# Editing a nanobody against a lipoyl-binding domain

The starting design is a 118-residue nanobody (VHH) modelled against the strands and nearby loops of a lipoyl-binding domain-containing protein from Pseudomonadota. The target sequence may be just one domain of that protein.

Target: MGRLVEVRMPKFPECWDTCGNCRTEDVFVQSVLVRAGERISFDETLIVLETGKVALDIPSPQMGTIVEVKVEEGDLIDEGQLIALVEVA

Starting nanobody: EVQLLESGGGEVQPGGSLRLSCAASGFTLSRRLMHWYRQAPGKQREWVSTIYVLGDTKYAESVKGRFTISRDNAKNTLYLQMSSLRAEDTAVYYCARITFGGYFGIVWGQGTLVTVKP

Modelled complex:
């Protein structure tokens, strides 16, 4: 197989640039848009998060094939948490 | 590169309607979250509405029932249909693409001004 790359939750800003309010609520997975075996492109959305103030998507930083998805809808998620394993050729 | 261009703003009387447009270039709207925000003079930018990847929509309580977000994938354009406009809706309206991940986290348009005259 090719090289496995971890896709992890990026660091959140202390205060959201979109509205000027600081984050005060948990971040959770609103939806998971990919599954194991699926091909993905760079910048393609993997999951949607809810942050209490805004919904946002986490795009793939890699193109390749999803090996495993490590999160489920409804999960609380922290910075640095593993989202998925992607096999890169 | 990635750009958003809003249009459709203008002056309207209370109770009136406007349709805002946001033309996207450099990416395809059809598989992304897209948002409308607004900023009144001297106030923080506030969330108005979101259309989700699969088509579900959400609205701020202050606009629920009056505003409708939609998109036209063939035209790569996001819309905000505003009705029953009030003075408090006066603001510059921005469409936004919000993704987390470094340099390309947030893309704003330049905004379109909506003025609801008394």
């Amino acid at each position: 197989m090719g090289r496995l790359v971890e896709v992890r939750m990026p660091k959140f800003p202390e205060c959201w640039d979109t509205c000027g309010n600081c984050r005060t609520e948990d971040v959770f997975v609103q939806s998971v848009l990919v599954r194991a075996g699926e091909r993905i492109s760079f910048d393609e959305t993997l999951i949607v998060l809810e942050t209490g103030k805004v919904a946002l998507d986490i795009p793939s930083p890699q193109m390749g094939t999803i090996v495993e998805v490590k999160v489920e809808e409804g999960d609380l998620i922290d910075e640095g948490q593993l989202i998925a394993l992607v096999e890169v050729a | 590169e990635v750009q958003l261009l809003e249009s459709g703003g203008g002056e309207v009387q209370p109770g009136g309607s406007l349709r805002l447009s946001c033309a996207a270039s450099g990416f395809t709207l059809s598989r992304r979250l897209m948002h409308w925000y607004r900023q009144a003079p001297g106030k923080q930018r506030e969330w108005v509405s979101t259309i989700y990847v699969l088509g579900d929509t959400k609205y701020a309580e202050s606009v629920k029932g009056r505003f409708t977000i939609s998109r036209d994938n063939a035209k790569n354009t996001l819309y905000l249909q505003m009705s029953s406009l009030r003075a408090e809706d006066t603001a510059v309206y921005y469409c936004a693409r919000i993704t987390f991940g470094g340099y390309f986290g947030i893309v704003w348009g330049q905004g379109t001004l909506v003025t609801v005259k008394p």

All structures and binding effects here are computed, and it would take experiments to confirm them. Residues are numbered sequentially along each chain, not by an antibody scheme.

The nanobody sits across the target strand running from Ala55 to Pro59. In CDR3, Ile98 and Phe100 make backbone-to-backbone hydrogen bonds with target Asp57, while their side chains cover largely hydrophobic surface beside it. In CDR1, Leu33 and His35 lie against the same strand, and Arg32 pairs with target Asp43 and Asp57. CDR2 reaches target Glu50 through Tyr52 and Lys58, and framework residues Tyr37 and Trp108 rest on target Thr18. This design is the current lead until something improves on it.

## Step 1: L33N

L33N is predicted to weaken binding greatly. The binder's Leu33 nestles against target Val48, Ala55, Leu56 and Asp57, whereas the asparagine variant cannot be placed reliably. An amide probably gives up that hydrophobic contact without finding suitable hydrogen bonds in return. Leucine stays.

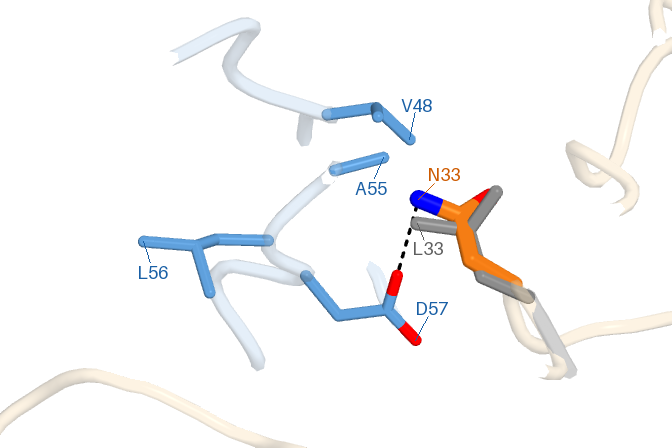
L33N beside target Val48, Ala55, Leu56 and Asp57, with the old side chain in gray, the new one in orange and target residues in blue. The close-ups each come from a single predicted structure, whose polar contacts are dashed; the discussion ignores those that don't recur across predictions.

## Step 2: R31F

R31F, in CDR1, leaves predicted binding about the same. Arg31 only grazes target Thr45. Phenylalanine lies against target Ser41 and Glu44, and its backbone hydrogen-bonds to Thr45. These extra contacts bring no clear benefit, so the edit is not kept.

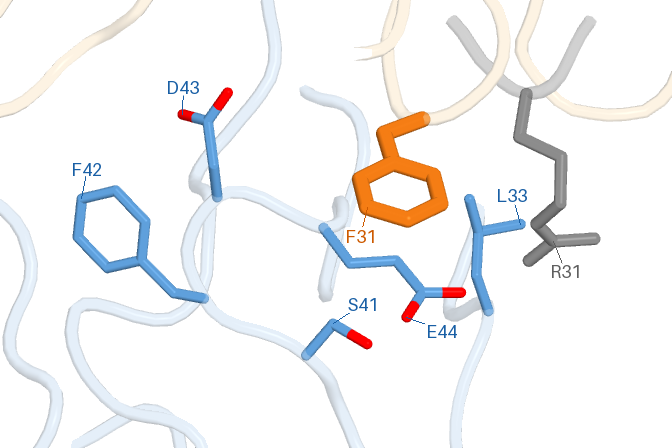
R31F with target Leu33, Ser41, Phe42, Asp43 and Glu44.

## Step 3: R32N and H35Q

Together, R32N and H35Q make a much poorer predicted binder. In the current lead, Arg32 forms salt bridges with target Asp43 and Asp57 and hydrogen-bonds to the Asp43 backbone. His35 touches target Ala55 and hydrogen-bonds to its backbone. The variant loses both a positive charge and a ring, and its placement is uncertain. This step cannot divide the blame, and both edits are dropped.

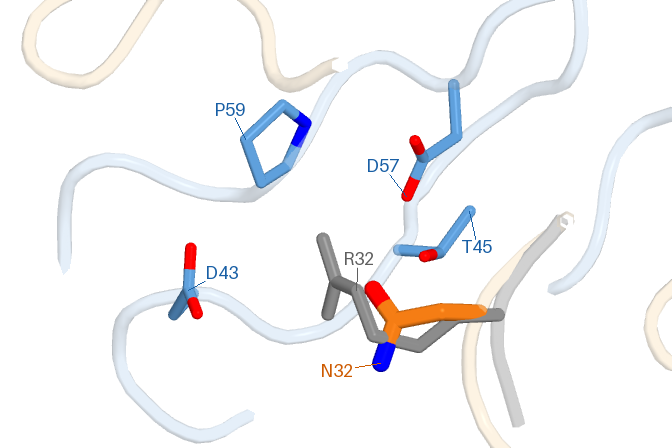
R32N, with the variant laid onto the earlier design's pose, near target Asp43, Thr45, Asp57 and Pro59.

## Step 4: Y52S and T99N

Y52S with T99N is expected to reduce affinity sharply. Tyr52 in CDR2 covers target Gln30, Val48 and Ala55 and hydrogen-bonds to Glu50, while Thr99 in CDR3 leans on target Asp57. No dependable binding mode emerges for the variant, which is discarded. Serine is too short to fill in for tyrosine, a plausible cause, although T99N may contribute.

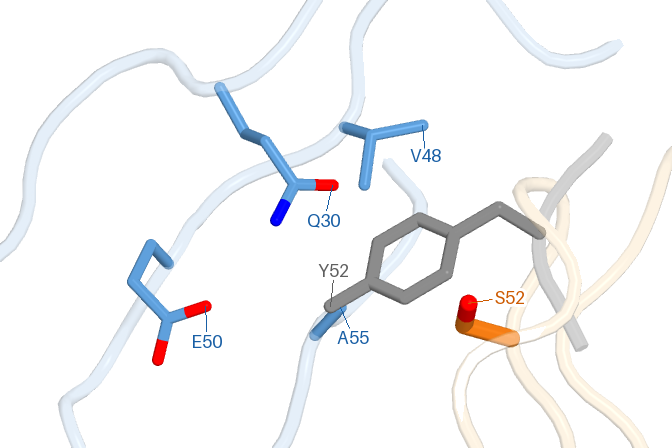
Y52S with target Gln30, Val48, Glu50 and Ala55.

## Step 5: H35Q and Y52L

Combining H35Q and Y52L is expected to hurt badly. His35 and Tyr52 both meet target Ala55, and with both replaced the nanobody has no well-defined pose. Leucine cannot reproduce the hydrogen bond to target Glu50, and glutamine is more flexible than histidine. Either could matter, and neither is retained.

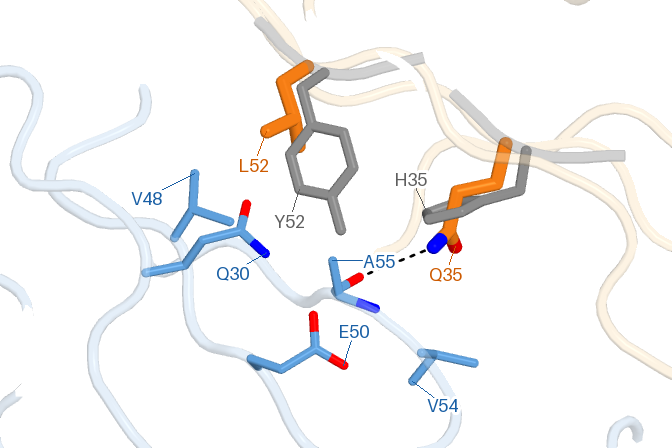
Y52L and H35Q among target Gln30, Val48, Glu50, Val54 and Ala55.

## Step 6: H35N

H35N alone gives a poorer predicted binder. Asparagine can sometimes mimic a histidine hydrogen bond, but this complex is too uncertain to show whether the bond to target Ala55 survives. The smaller amide may lack the ring's reach or packing surface. The current lead stands.

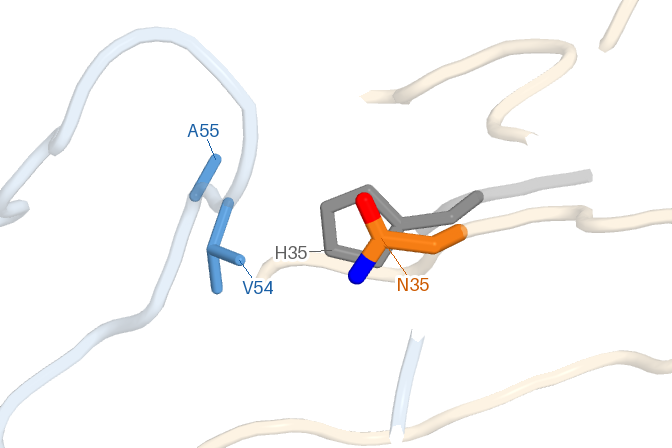
H35N next to target Val54 and Ala55.

## Step 7: H35I

H35I is predicted to weaken binding severely. Isoleucine's side chain cannot hydrogen-bond to the backbone of target Ala55, and the variant finds no convincing placement. Hydrophobic bulk appears to be no substitute for the polar ring, so His35 remains.

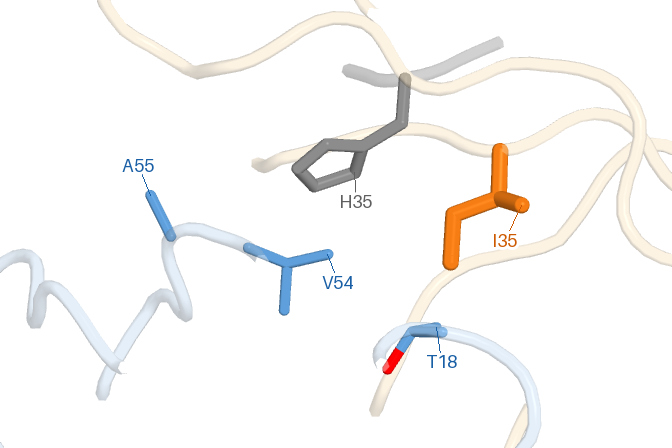
H35I with target Thr18, Val54 and Ala55.

## Step 8: F100Y

Predicted affinity is essentially unchanged by F100Y. Phe100 in CDR3 sits among target Pro10, Phe12, Pro13, Trp16, Leu56 and Ile58. Tyrosine preserves those contacts and the backbone bond to Asp57, adding hydrogen bonds to the backbone of target Lys11 and Phe12. Binder Arg31 also gains a salt bridge with target Glu44. The cost of taking the hydroxyl out of water may offset the gains, and the edit is left behind.

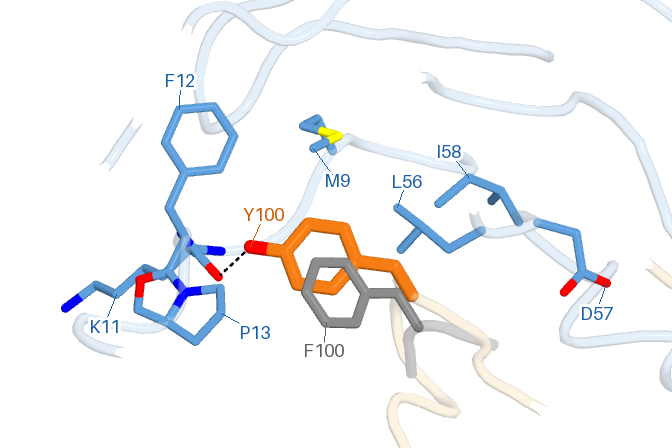
F100Y amid target Met9, Lys11, Phe12, Pro13 and Leu56 through Ile58.

## Step 9: R97Y

R97Y, in CDR3, is expected neither to help nor to hurt. Arg97's salt bridge with target Asp43 disappears, and tyrosine finds no lasting partner. Binder Arg32 loses its bond to the Asp43 backbone, and His35 loses its hold on target Ala55. In possible compensation, the backbone of binder Leu33 bonds to target Asp57, and Phe104 reaches target Pro10 and Phe12. The starting design remains the current lead.

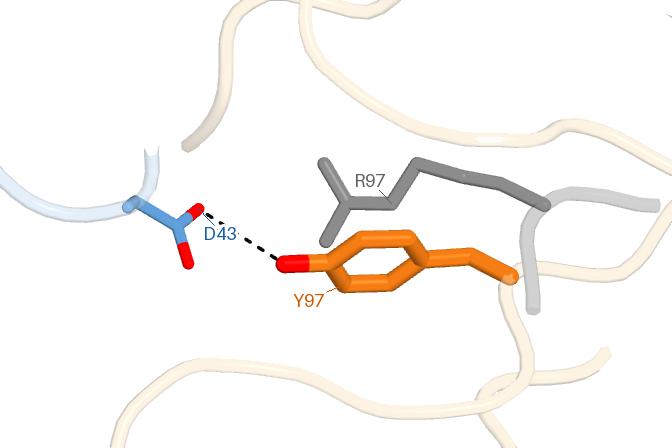
R97Y near target Asp43.

## Step 10: L33T

L33T is predicted to strengthen binding. Where leucine lay against target Val48 and Ala55 through Asp57, threonine hydrogen-bonds to Asp57 through both its side chain and its backbone. Binder Arg32 gives up its salt bridge to that aspartate, and Val53 picks up contact with target Val48. A short hydroxyl side chain seems to suit the carboxylate in a way that asparagine does not. The L33T variant becomes the current lead.

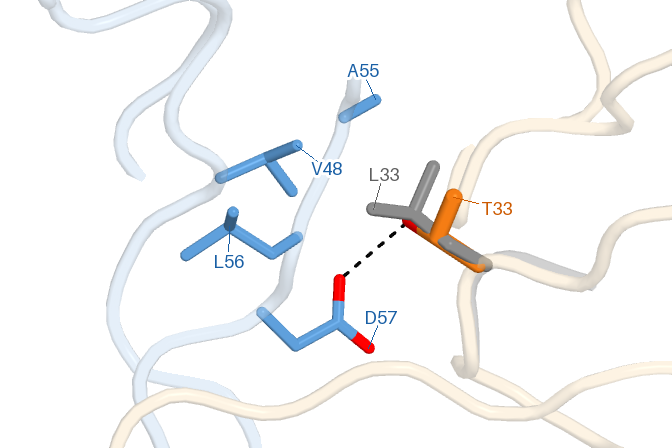
L33T with target Val48, Ala55, Leu56 and Asp57.

## Step 11: H35Y

With H35Y, the nanobody is expected to be a far weaker binder. His35 still holds target Ala55 in the current lead, but the tyrosine variant has no trustworthy pose and is dropped. Its larger ring may crowd the strand. Taken with asparagine and isoleucine, this suggests that the site favors histidine's particular size and polarity.

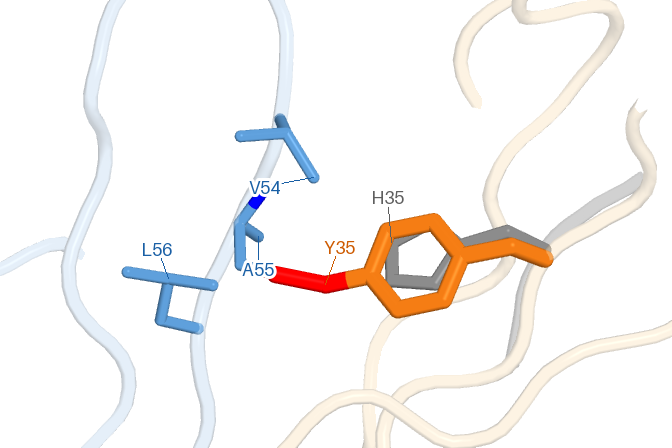
H35Y beside target Val54, Ala55 and Leu56.

## Step 12: T33K

T33K produces a much poorer predicted binder. Lysine might seem a natural partner for target Asp57, yet replacing the hydroxyl that bonds to it leaves the complex unresolved. The side chain is probably too long for a position so close to the strand, and its charge may end up against hydrophobic surface. Threonine stays.

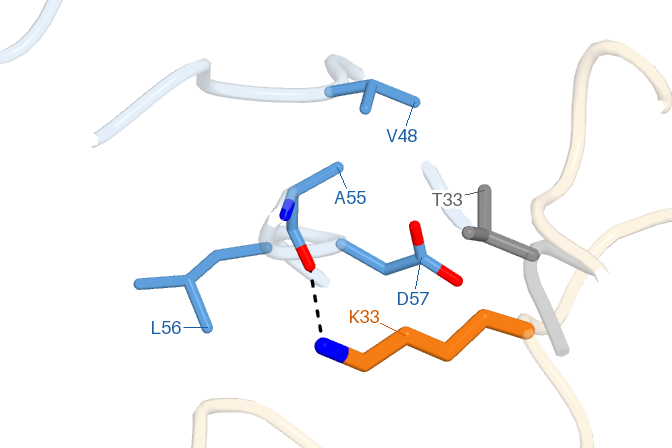
T33K facing target Val48, Ala55, Leu56 and Asp57.

## Step 13: R32Y

R32Y is expected to reduce affinity. Tyrosine keeps the hydrogen bond to the backbone of target Asp43 but cannot form arginine's salt bridge with it. Binder Val53 also loses touch with target Val48. Positive charge therefore looks useful at this CDR1 position, and Arg32 is retained.

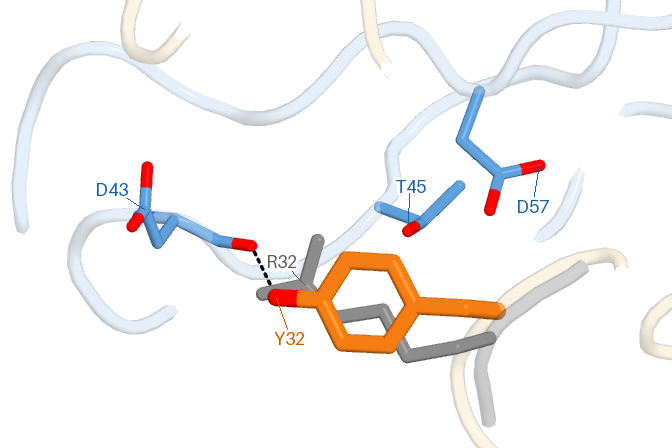
R32Y with target Asp43, Thr45 and Asp57.

## Step 14: T33I

T33I is expected to hurt a great deal. Isoleucine branches like threonine but has no hydroxyl to offer target Asp57, and the variant cannot be positioned with confidence. Since leucine gives a defined pose in the starting design, the missing hydroxyl is unlikely to be the whole story: extra bulk near the backbone may also fit poorly. The edit is discarded.

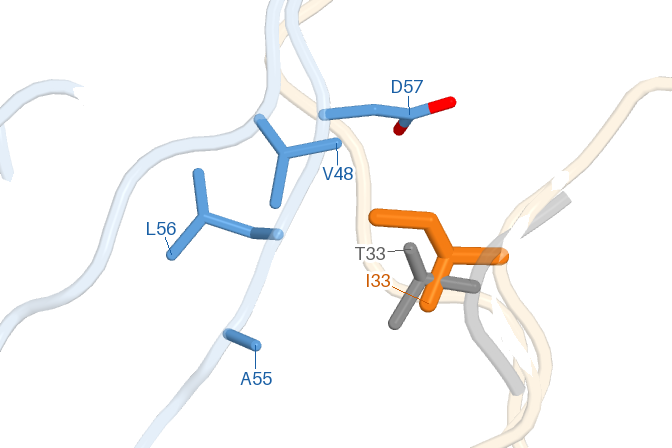
T33I alongside target Val48, Ala55, Leu56 and Asp57.

## Step 15: R97N

R97N makes no appreciable difference to predicted binding. In the current lead, Arg97 only brushes target Asp43, and asparagine instead hydrogen-bonds to target Asp57. As with tyrosine, the position appears tolerant, but the edit is not carried forward.

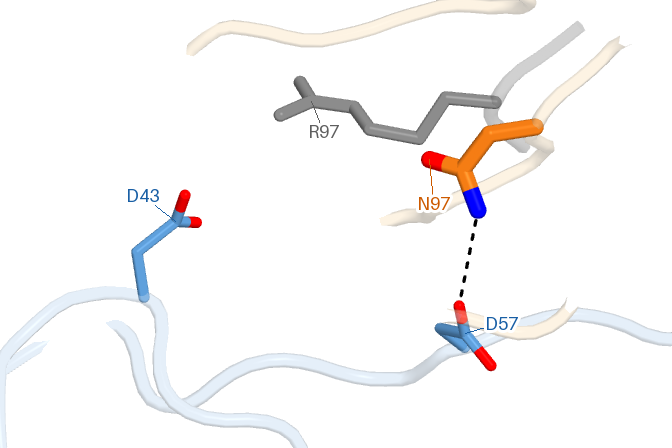
R97N with target Asp43 and Asp57.

## Step 16: L54R and F100L

L54R and F100L together give a far better predicted binder. In CDR2, Leu54 rested on target Leu33. Arginine instead hydrogen-bonds to the backbone of target Val32 and forms a salt bridge with Glu73, a good match for its length and charge.

In CDR3, Leu100 keeps contact with target Pro10, Phe12, Leu56 and Ile58, along with the backbone bond to Asp57, but lets go of Met9, Lys11 and Pro13. Elsewhere, binder Arg97 regains its salt bridge with target Asp43, while Tyr103 and Phe104 settle against target Phe42 and Asp43 respectively.

The new charge pair is an appealing explanation, but neither edit is tested alone, so the credit belongs to the combination. Both join Thr33 in the current lead.

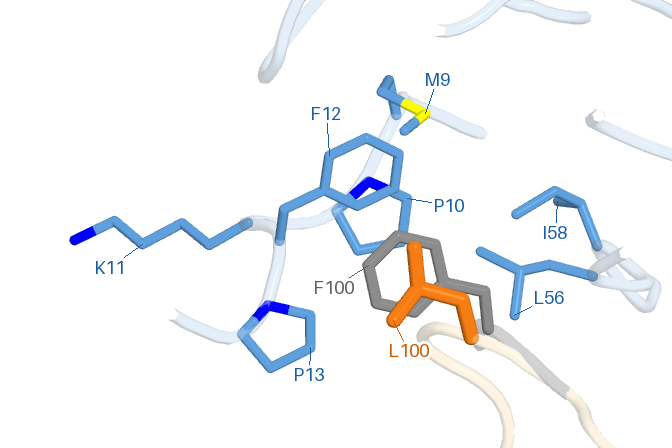
F100L among target Met9 through Pro13, Leu56 and Ile58.

## Step 17: T33S

T33S is predicted to weaken binding. Serine makes the same hydrogen bonds to target Asp57, so those do not explain the result. Elsewhere, binder Arg31 and Arg97 lose salt bridges to target Glu44 and Asp43, and Arg32 loses packing against Asp43. Meanwhile, Arg54, Lys58 and Phe104 gain contacts with target Ser31, Gly52 and Pro13 respectively. Threonine's methyl group may help steady the local geometry, and Thr33 is kept.

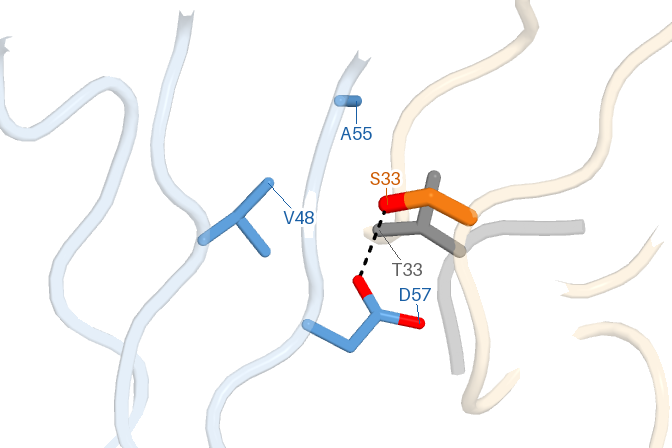
T33S near target Val48, Ala55 and Asp57.

## Step 18: V53A

V53A, in CDR2, is expected to enhance affinity. Alanine touches target Leu33 just as valine does, so the local contact offers no clear reason. Farther away, binder Phe104 gains contact with target Pro13 and Ile106 with target Asp17. Arg31 loses its salt bridge to target Glu44, and Arg32 and Thr99 lose packing against target Asp43 and Asp57. The smaller side chain may let the nanobody seat itself differently. The edit is kept.

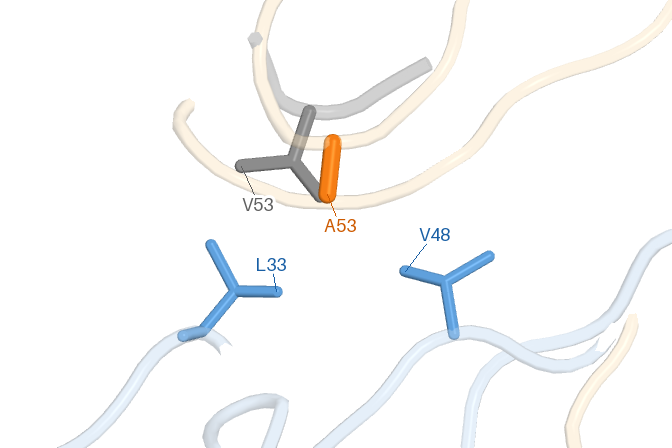
V53A with target Leu33 and Val48.

## The resulting design: L33T, V53A, L54R and F100L

The best design overall carries these four edits. It is a far better predicted binder than the start, and its interface is modelled with confidence.

Final nanobody: EVQLLESGGGEVQPGGSLRLSCAASGFTLSRRTMHWYRQAPGKQREWVSTIYARGDTKYAESVKGRFTISRDNAKNTLYLQMSSLRAEDTAVYYCARITLGGYFGIVWGQGTLVTVKP

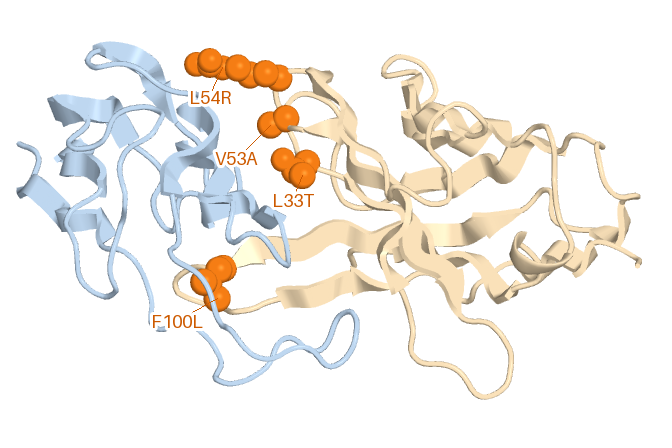
The whole final complex, with the target in pale blue, the binder in pale orange and side chains that differ from the start as orange spheres.

## What this target wants from a binder

The predictions favor a close fit along the target strand around Asp57. Binder Ile98 and Leu100 pair with its backbone and cover the adjoining hydrophobic surface, and position 100 need not be aromatic, at least alongside Arg54. Position 33 does best with threonine, a compact, branched hydrogen-bond donor. Position 35 prefers histidine to every replacement tried, although the R97Y variant suggests that its contact with target Ala55 is not the only reason.

Around that center, the favored design matches acidic residues with basic ones: binder Arg32 with target Asp43, Arg54 with Glu73, and Lys58, which is never varied, with Glu50. In CDR2 it keeps the broad, hydrogen-bonding Tyr52 next to a small Ala53. Binder positions 31 and 97 look more forgiving.

The predictions argue against asparagine, lysine, isoleucine or even serine at binder position 33, against replacing His35, and against removing the charge at position 32. Shrinking Tyr52 also looks risky, though that evidence comes only from paired edits.